Designing a minibinder against restriction endonuclease subunit S

The target, restriction endonuclease subunit S from Enterobacterales (possibly one domain of it): MLDSTGVSVSIDQIIDFNPKRTLIKSQDATYLDMAGLSTVNFRANGYYRRPFSSGTKFTKRDTLLARITPCLENGKAAYIDFLDDNETGWGSTEFIVMRPKKEIHPFISYIMCRNPDFKEYAESCMEGSSGRQRVNLDHLKKFNVNLPTEASLRIINELLDSFESKLINNSKQIDSLEKLRDTLLPKLMSGEVRVQYAEEAIASVA

The starting 75-residue minibinder: EEEIEEEYKDFSEKHFKNLEEVQKEFAEVLSDIIFFSEDMNKEEKEEYFEKLFDLMEKFEEKLELMEELFEEFEE

The site is mostly helical. The binder's two helices lie along a hydrophobic stripe of the target that includes L159, F163, L167, I174, L177 and L184. The first binder helix also reaches target I108, I111 and the loop around T149 at one end, and target L185, L188, I202 and V205 at the other.

All structures and binding outcomes here are computed predictions, not measurements. Each variant is made from, and compared with, the best design so far, called the template.

What does F53Y/E75R do to the starting design?

Prediction: The variant ranks better and becomes the template. Binder Y53, in the second helix, keeps an aromatic ring against target L159 and F163, while position 75 has no steady target contact either way. Binder E38 loosens its hold on target T149, and binder F73 leaves target Y197. These contacts do not explain the gain.

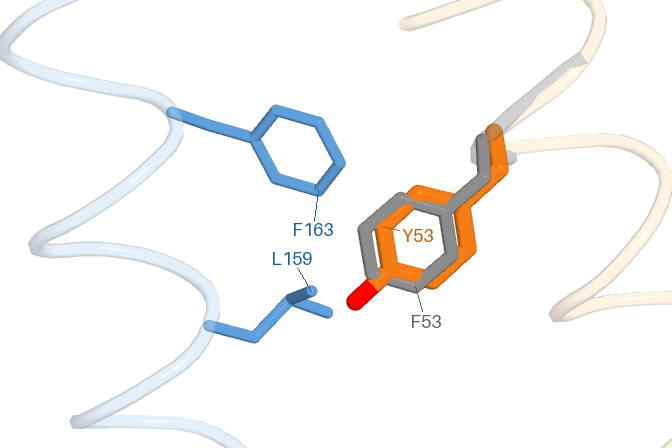
F53Y beside target L159 and F163, with the old side chain gray, the new one orange and target residues blue. Throughout, dashed lines are the polar contacts of just the one model drawn; the text counts only contacts that most of the models share.

How does F36L/L52I fare?

Prediction: It is predicted to improve binding, and both substitutions are carried forward. Binder I52 stays on target F163 but leaves L159, and binder L36 gives up a faint contact with target N115 and D117. Binder F49 now reaches target I155, so local repacking may help, though neither substitution can be credited alone.

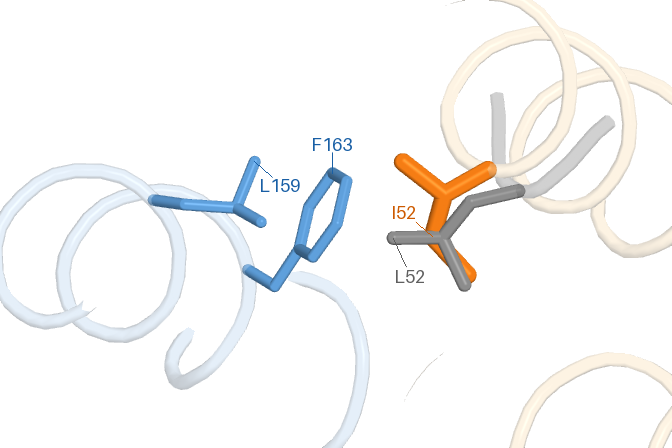
L52I beside target L159 and F163.

What follows from L19P/E38D/L69E?

Prediction: A large predicted loss. In the template, binder L19 rests on target I174, binder E38 holds the target's T149 loop, and binder L69 has no steady contact. The variant cannot be placed reliably on the target. Proline may disrupt the first helix, but its effect is not isolated.

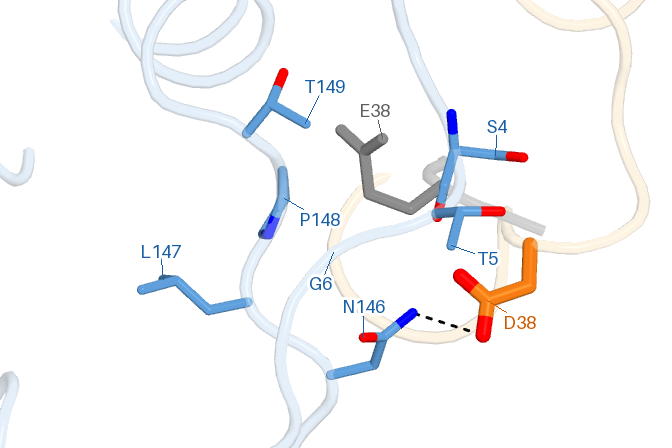
E38D with target S4, T5, G6 and N146 through T149.

What is the effect of F26L/A27W?

Prediction: The pair is predicted to be tolerated without gain, so the template stays. Where alanine met only target R114, binder W27 also covers target F42, F107, Y110, I111 and L167 and hydrogen-bonds to the target's V40 backbone. Binder L26, however, loses target F163 and only grazes L167. Burial gained in one place may offset burial lost in the other.

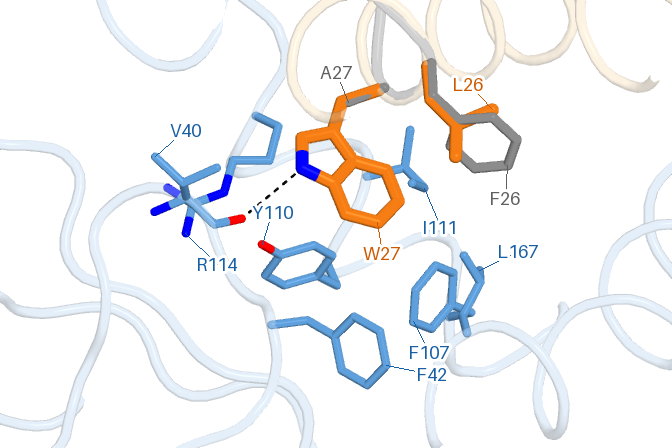
F26L/A27W among target V40, F42, F107, Y110, I111, R114 and L167.

How does A27N/L63I/E71S compare with the template?

Prediction: It is predicted to boost binding and becomes the template. Binder I63, in the second helix, keeps target N170 and Q173 and adds I174. Binder N27 still lies against target R114, and binder S71 still skims target L180. The added hydrophobic contact is a plausible cause, although the substitutions are only tested together.

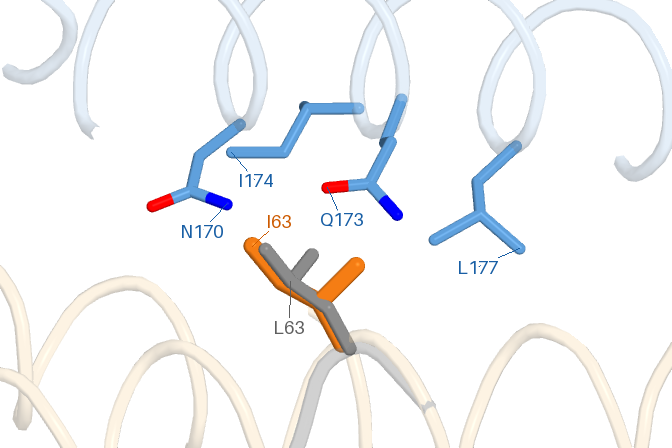
L63I with target N170, Q173, I174 and L177.

What happens with E20D/L65Q?

Prediction: It ranks about the same and is not adopted. The shorter acid at binder position 20 still reaches target V40, and position 65 makes no lasting target contact as leucine or glutamine. The interface seems to lose little from either.

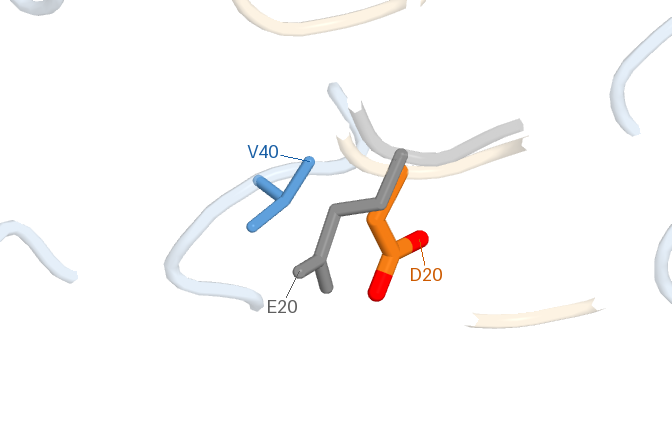
E20D beside target V40.

Where does Y8T/E38D rank?

Prediction: It ranks worse. Binder Y8 hydrogen-bonds to the backbone of target R181 and lies across L184, L185 and L188, whereas threonine reaches only L188. Binder S12 also loses target R181. Binder D38 keeps the hydrogen bonds to target S152 and the T149 backbone, so the missing tyrosine is the likelier cause.

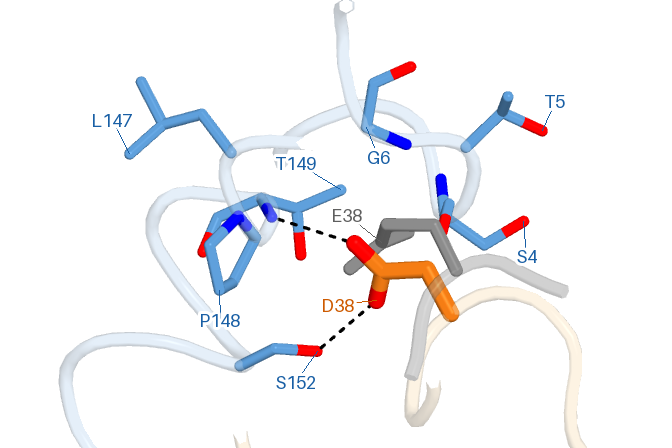
E38D with target S4, T5, G6, L147, P148, T149 and S152.

What does E72A/F73L do?

Prediction: Predicted binding hardly changes, and the template stands. Near the end of the second helix, binder L73 retains target L184, A198 and A201 but loses I202. Position 72 is marginal before and after. A smaller hydrophobic side chain appears sufficient at 73.

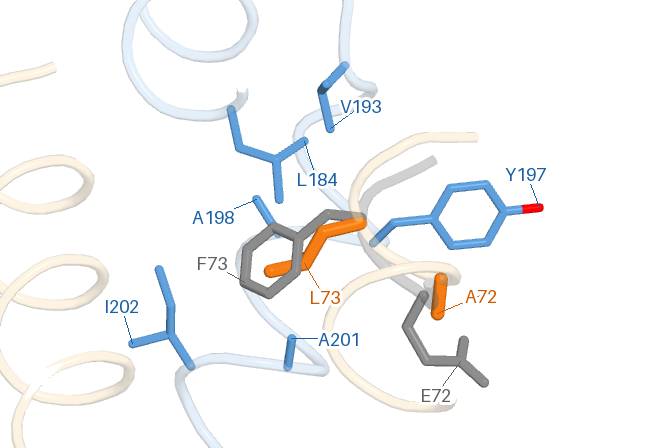
E72A/F73L with target L184, V193, Y197, A198, A201 and I202.

How does E5R/Y8T fare?

Prediction: It is predicted to impair binding. Binder R5 trades target L185 and M189 for L188 and V195, hydrogen-bonding to the L188 backbone. Binder T8 picks up target I202 but again loses R181, L184 and L185, and the salt bridge from binder E60 to target K166 disappears. The new contacts apparently cannot replace the old ones.

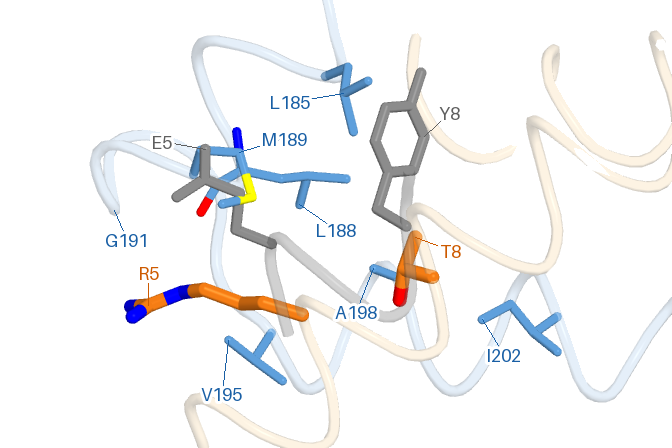
E5R/Y8T with target L185, L188, M189, G191, V195, A198 and I202.

What comes of F59V/S71K?

Prediction: The variant ranks about level with the template, which is kept. Binder F59 covers target L167, N170 and I174, while valine merely brushes N170. Binder position 71 stays at the fringe of target L180. The contacts do not explain why removing the ring costs so little.

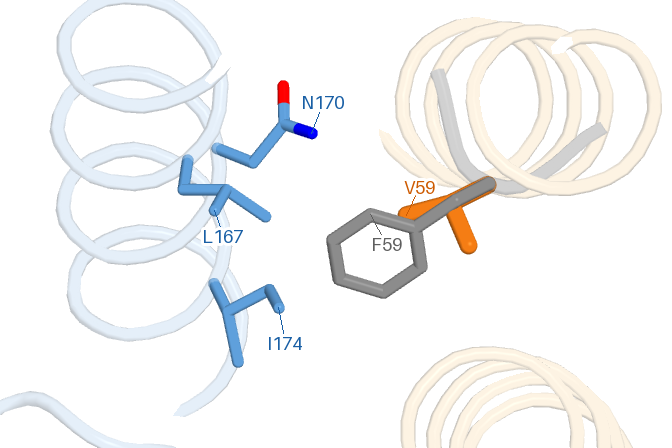
F59V with target L167, N170 and I174.

What is the effect of L19S/L30F?

Prediction: It is predicted to be severely damaging. The template's L19 sits on target I174, and its L30 on target I111 and L160, but the variant yields no dependable bound arrangement. Serine may sacrifice hydrophobic burial, or phenylalanine may crowd a space that fits leucine. The two effects cannot be separated.

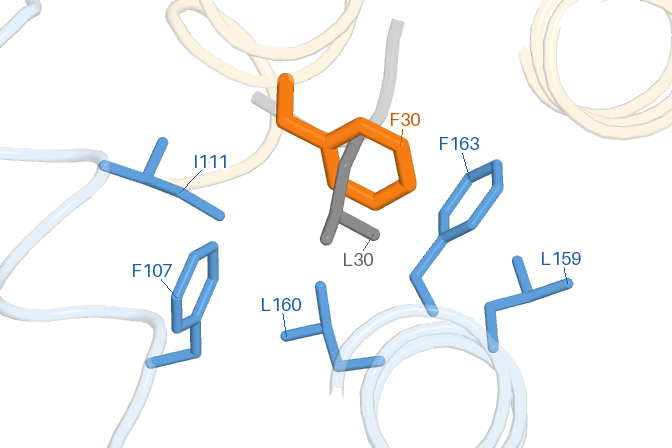
L30F among target F107, I111, L159, L160 and F163.

How does F11V/L19I compare?

Prediction: It is predicted to diminish binding. Binder V11 scarcely reaches target I202 and V205, which the phenylalanine covers. Binder I19 keeps target I174, but binder Y8 loses target L184 and its hydrogen bond to the R181 backbone. The ring at 11 may help seat this end of the helix, though isoleucine's different shape could also contribute.

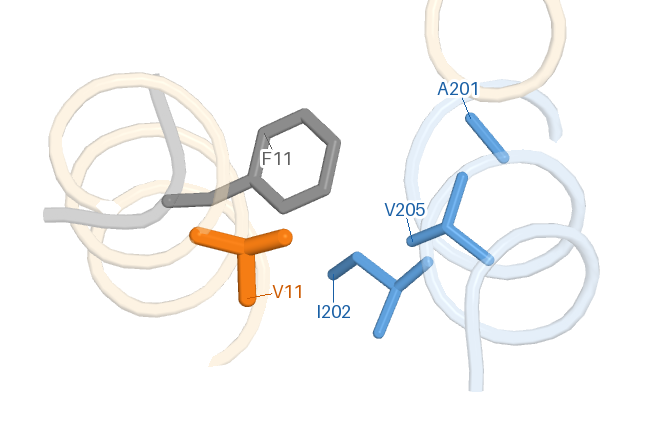
F11V with target A201, I202 and V205.

What follows from F16Y/E60D?

Prediction: The variant ranks far worse. Binder Y16 gains backbone hydrogen bonding at target L177 and E178 but stops packing against L177. Binder D60 hydrogen-bonds to target N170 in place of the salt bridge to K166. A hydroxyl may suit this hydrophobic spot poorly, and aspartate may be too short for the lysine. Either could be responsible.

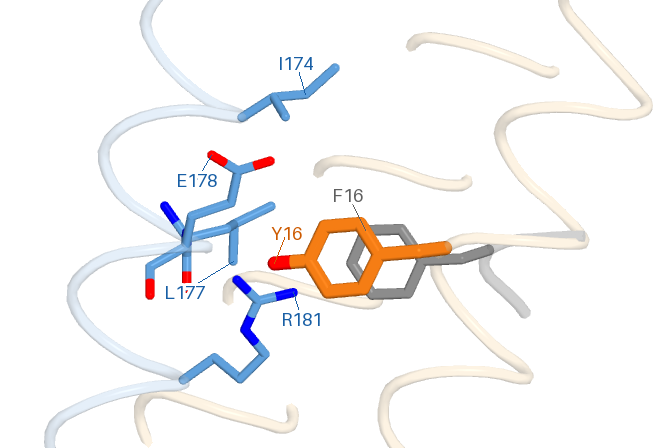
F16Y with target I174, L177, E178 and R181.

What happens with Y8T/K9Y/E72A?

Prediction: The result is a predicted loss. Binder T8 retains only target L188, binder Y9 finds no steady partner, and binder A72 remains peripheral. Binder F11 and H15 also slip off target V205. Y8T has now ranked worse with different companions each time, which points to the tyrosine's importance.

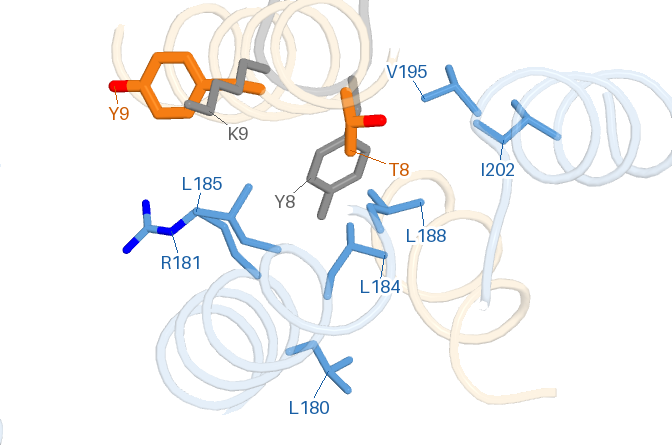
Y8T/K9Y with target L180, R181, L184, L185, L188, V195 and I202.

Where does S37E/F73L rank?

Prediction: It ranks much the same and is not carried forward. Binder E37 gains a hydrogen bond to target S152, while binder E38 loses its own and bonds to the target's G6 backbone, possibly an even exchange. Binder L73 again gives up only target I202.

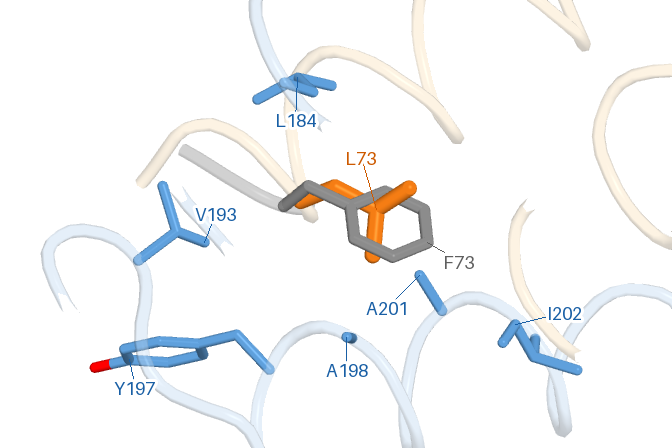
F73L with target L184, V193, Y197, A198, A201 and I202.

What does E20D/E38D do?

Prediction: Shortening both acids is predicted to be neutral, leaving the template in place. Binder D20 still meets target V40. Binder D38 loses target P148 but hydrogen-bonds to T149 and S152, suggesting that either acid can serve this loop.

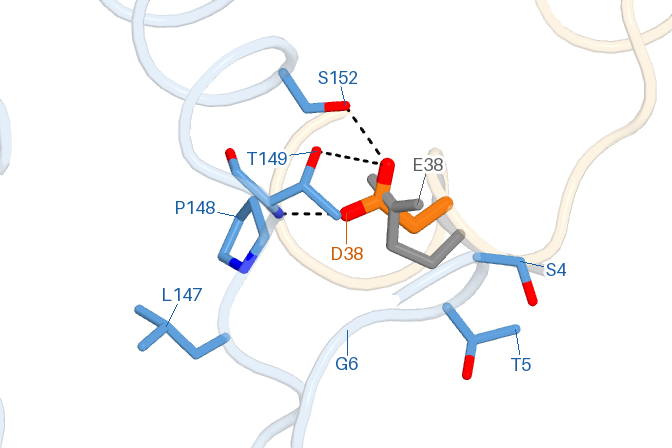
E38D with target S4, T5, G6, L147, P148, T149 and S152.

How does E38D/E67Q/E72A fare?

Prediction: It is predicted to be tolerated, with no advantage over the template. Binder D38 keeps its hydrogen bonds to target T149 and S152, and binder A72 stays at the margin. Binder Q67 still lies on target L177 but loses the hydrogen bond to Q173, which therefore seems dispensable.

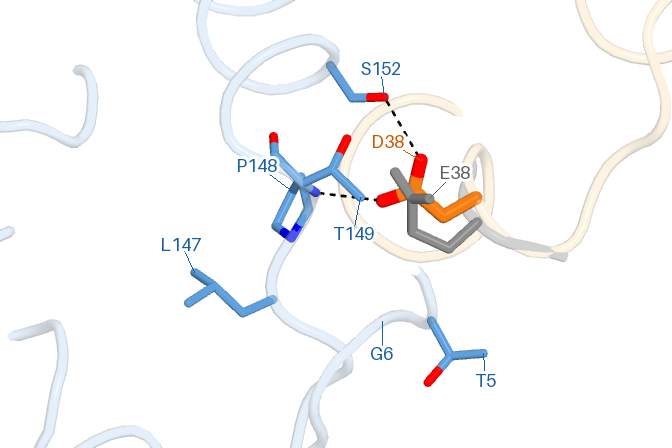
E38D with target T5, G6, L147, P148, T149 and S152.

The best design overall carries A27N/F36L/L52I/F53Y/L63I/E71S/E75R. It ranks far better than the start, and its interface is predicted with confidence.

Its sequence: EEEIEEEYKDFSEKHFKNLEEVQKEFNEVLSDIIFLSEDMNKEEKEEYFEKIYDLMEKFEEKIELMEELFSEFER

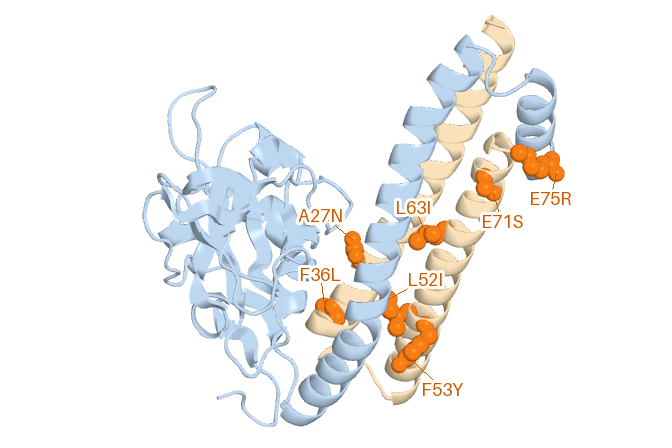
The final complex, with the target pale blue, the binder pale orange and side chains that differ from the start as orange spheres.

The predictions favor a binder that covers the target's hydrophobic stripe with well-fitted side chains, especially from the first helix. That means tyrosine at binder position 8 for target L184, L185, L188 and the R181 backbone, phenylalanine at 11 for target I202 and V205, phenylalanine at 16 for target L177, and leucines at 19 and 30 for target I174 and I111. In the second helix, they favor binder I52 and Y53 around target F163, binder I63 against target I174, and binder E60 paired with target K166. These preferences are inferred from substitutions made in groups.

There is predicted latitude for either acid at binder positions 20 and 38, smaller hydrophobic residues at 59 and 73, and glutamine at 67. The predictions argue against shrinking the aromatics at 8 and 11, and most strongly against the combinations containing proline or serine at 19, phenylalanine at 30, or tyrosine at 16 with aspartate at 60. New hydrogen bonds do not appear to make up for lost hydrophobic fit and charge pairing.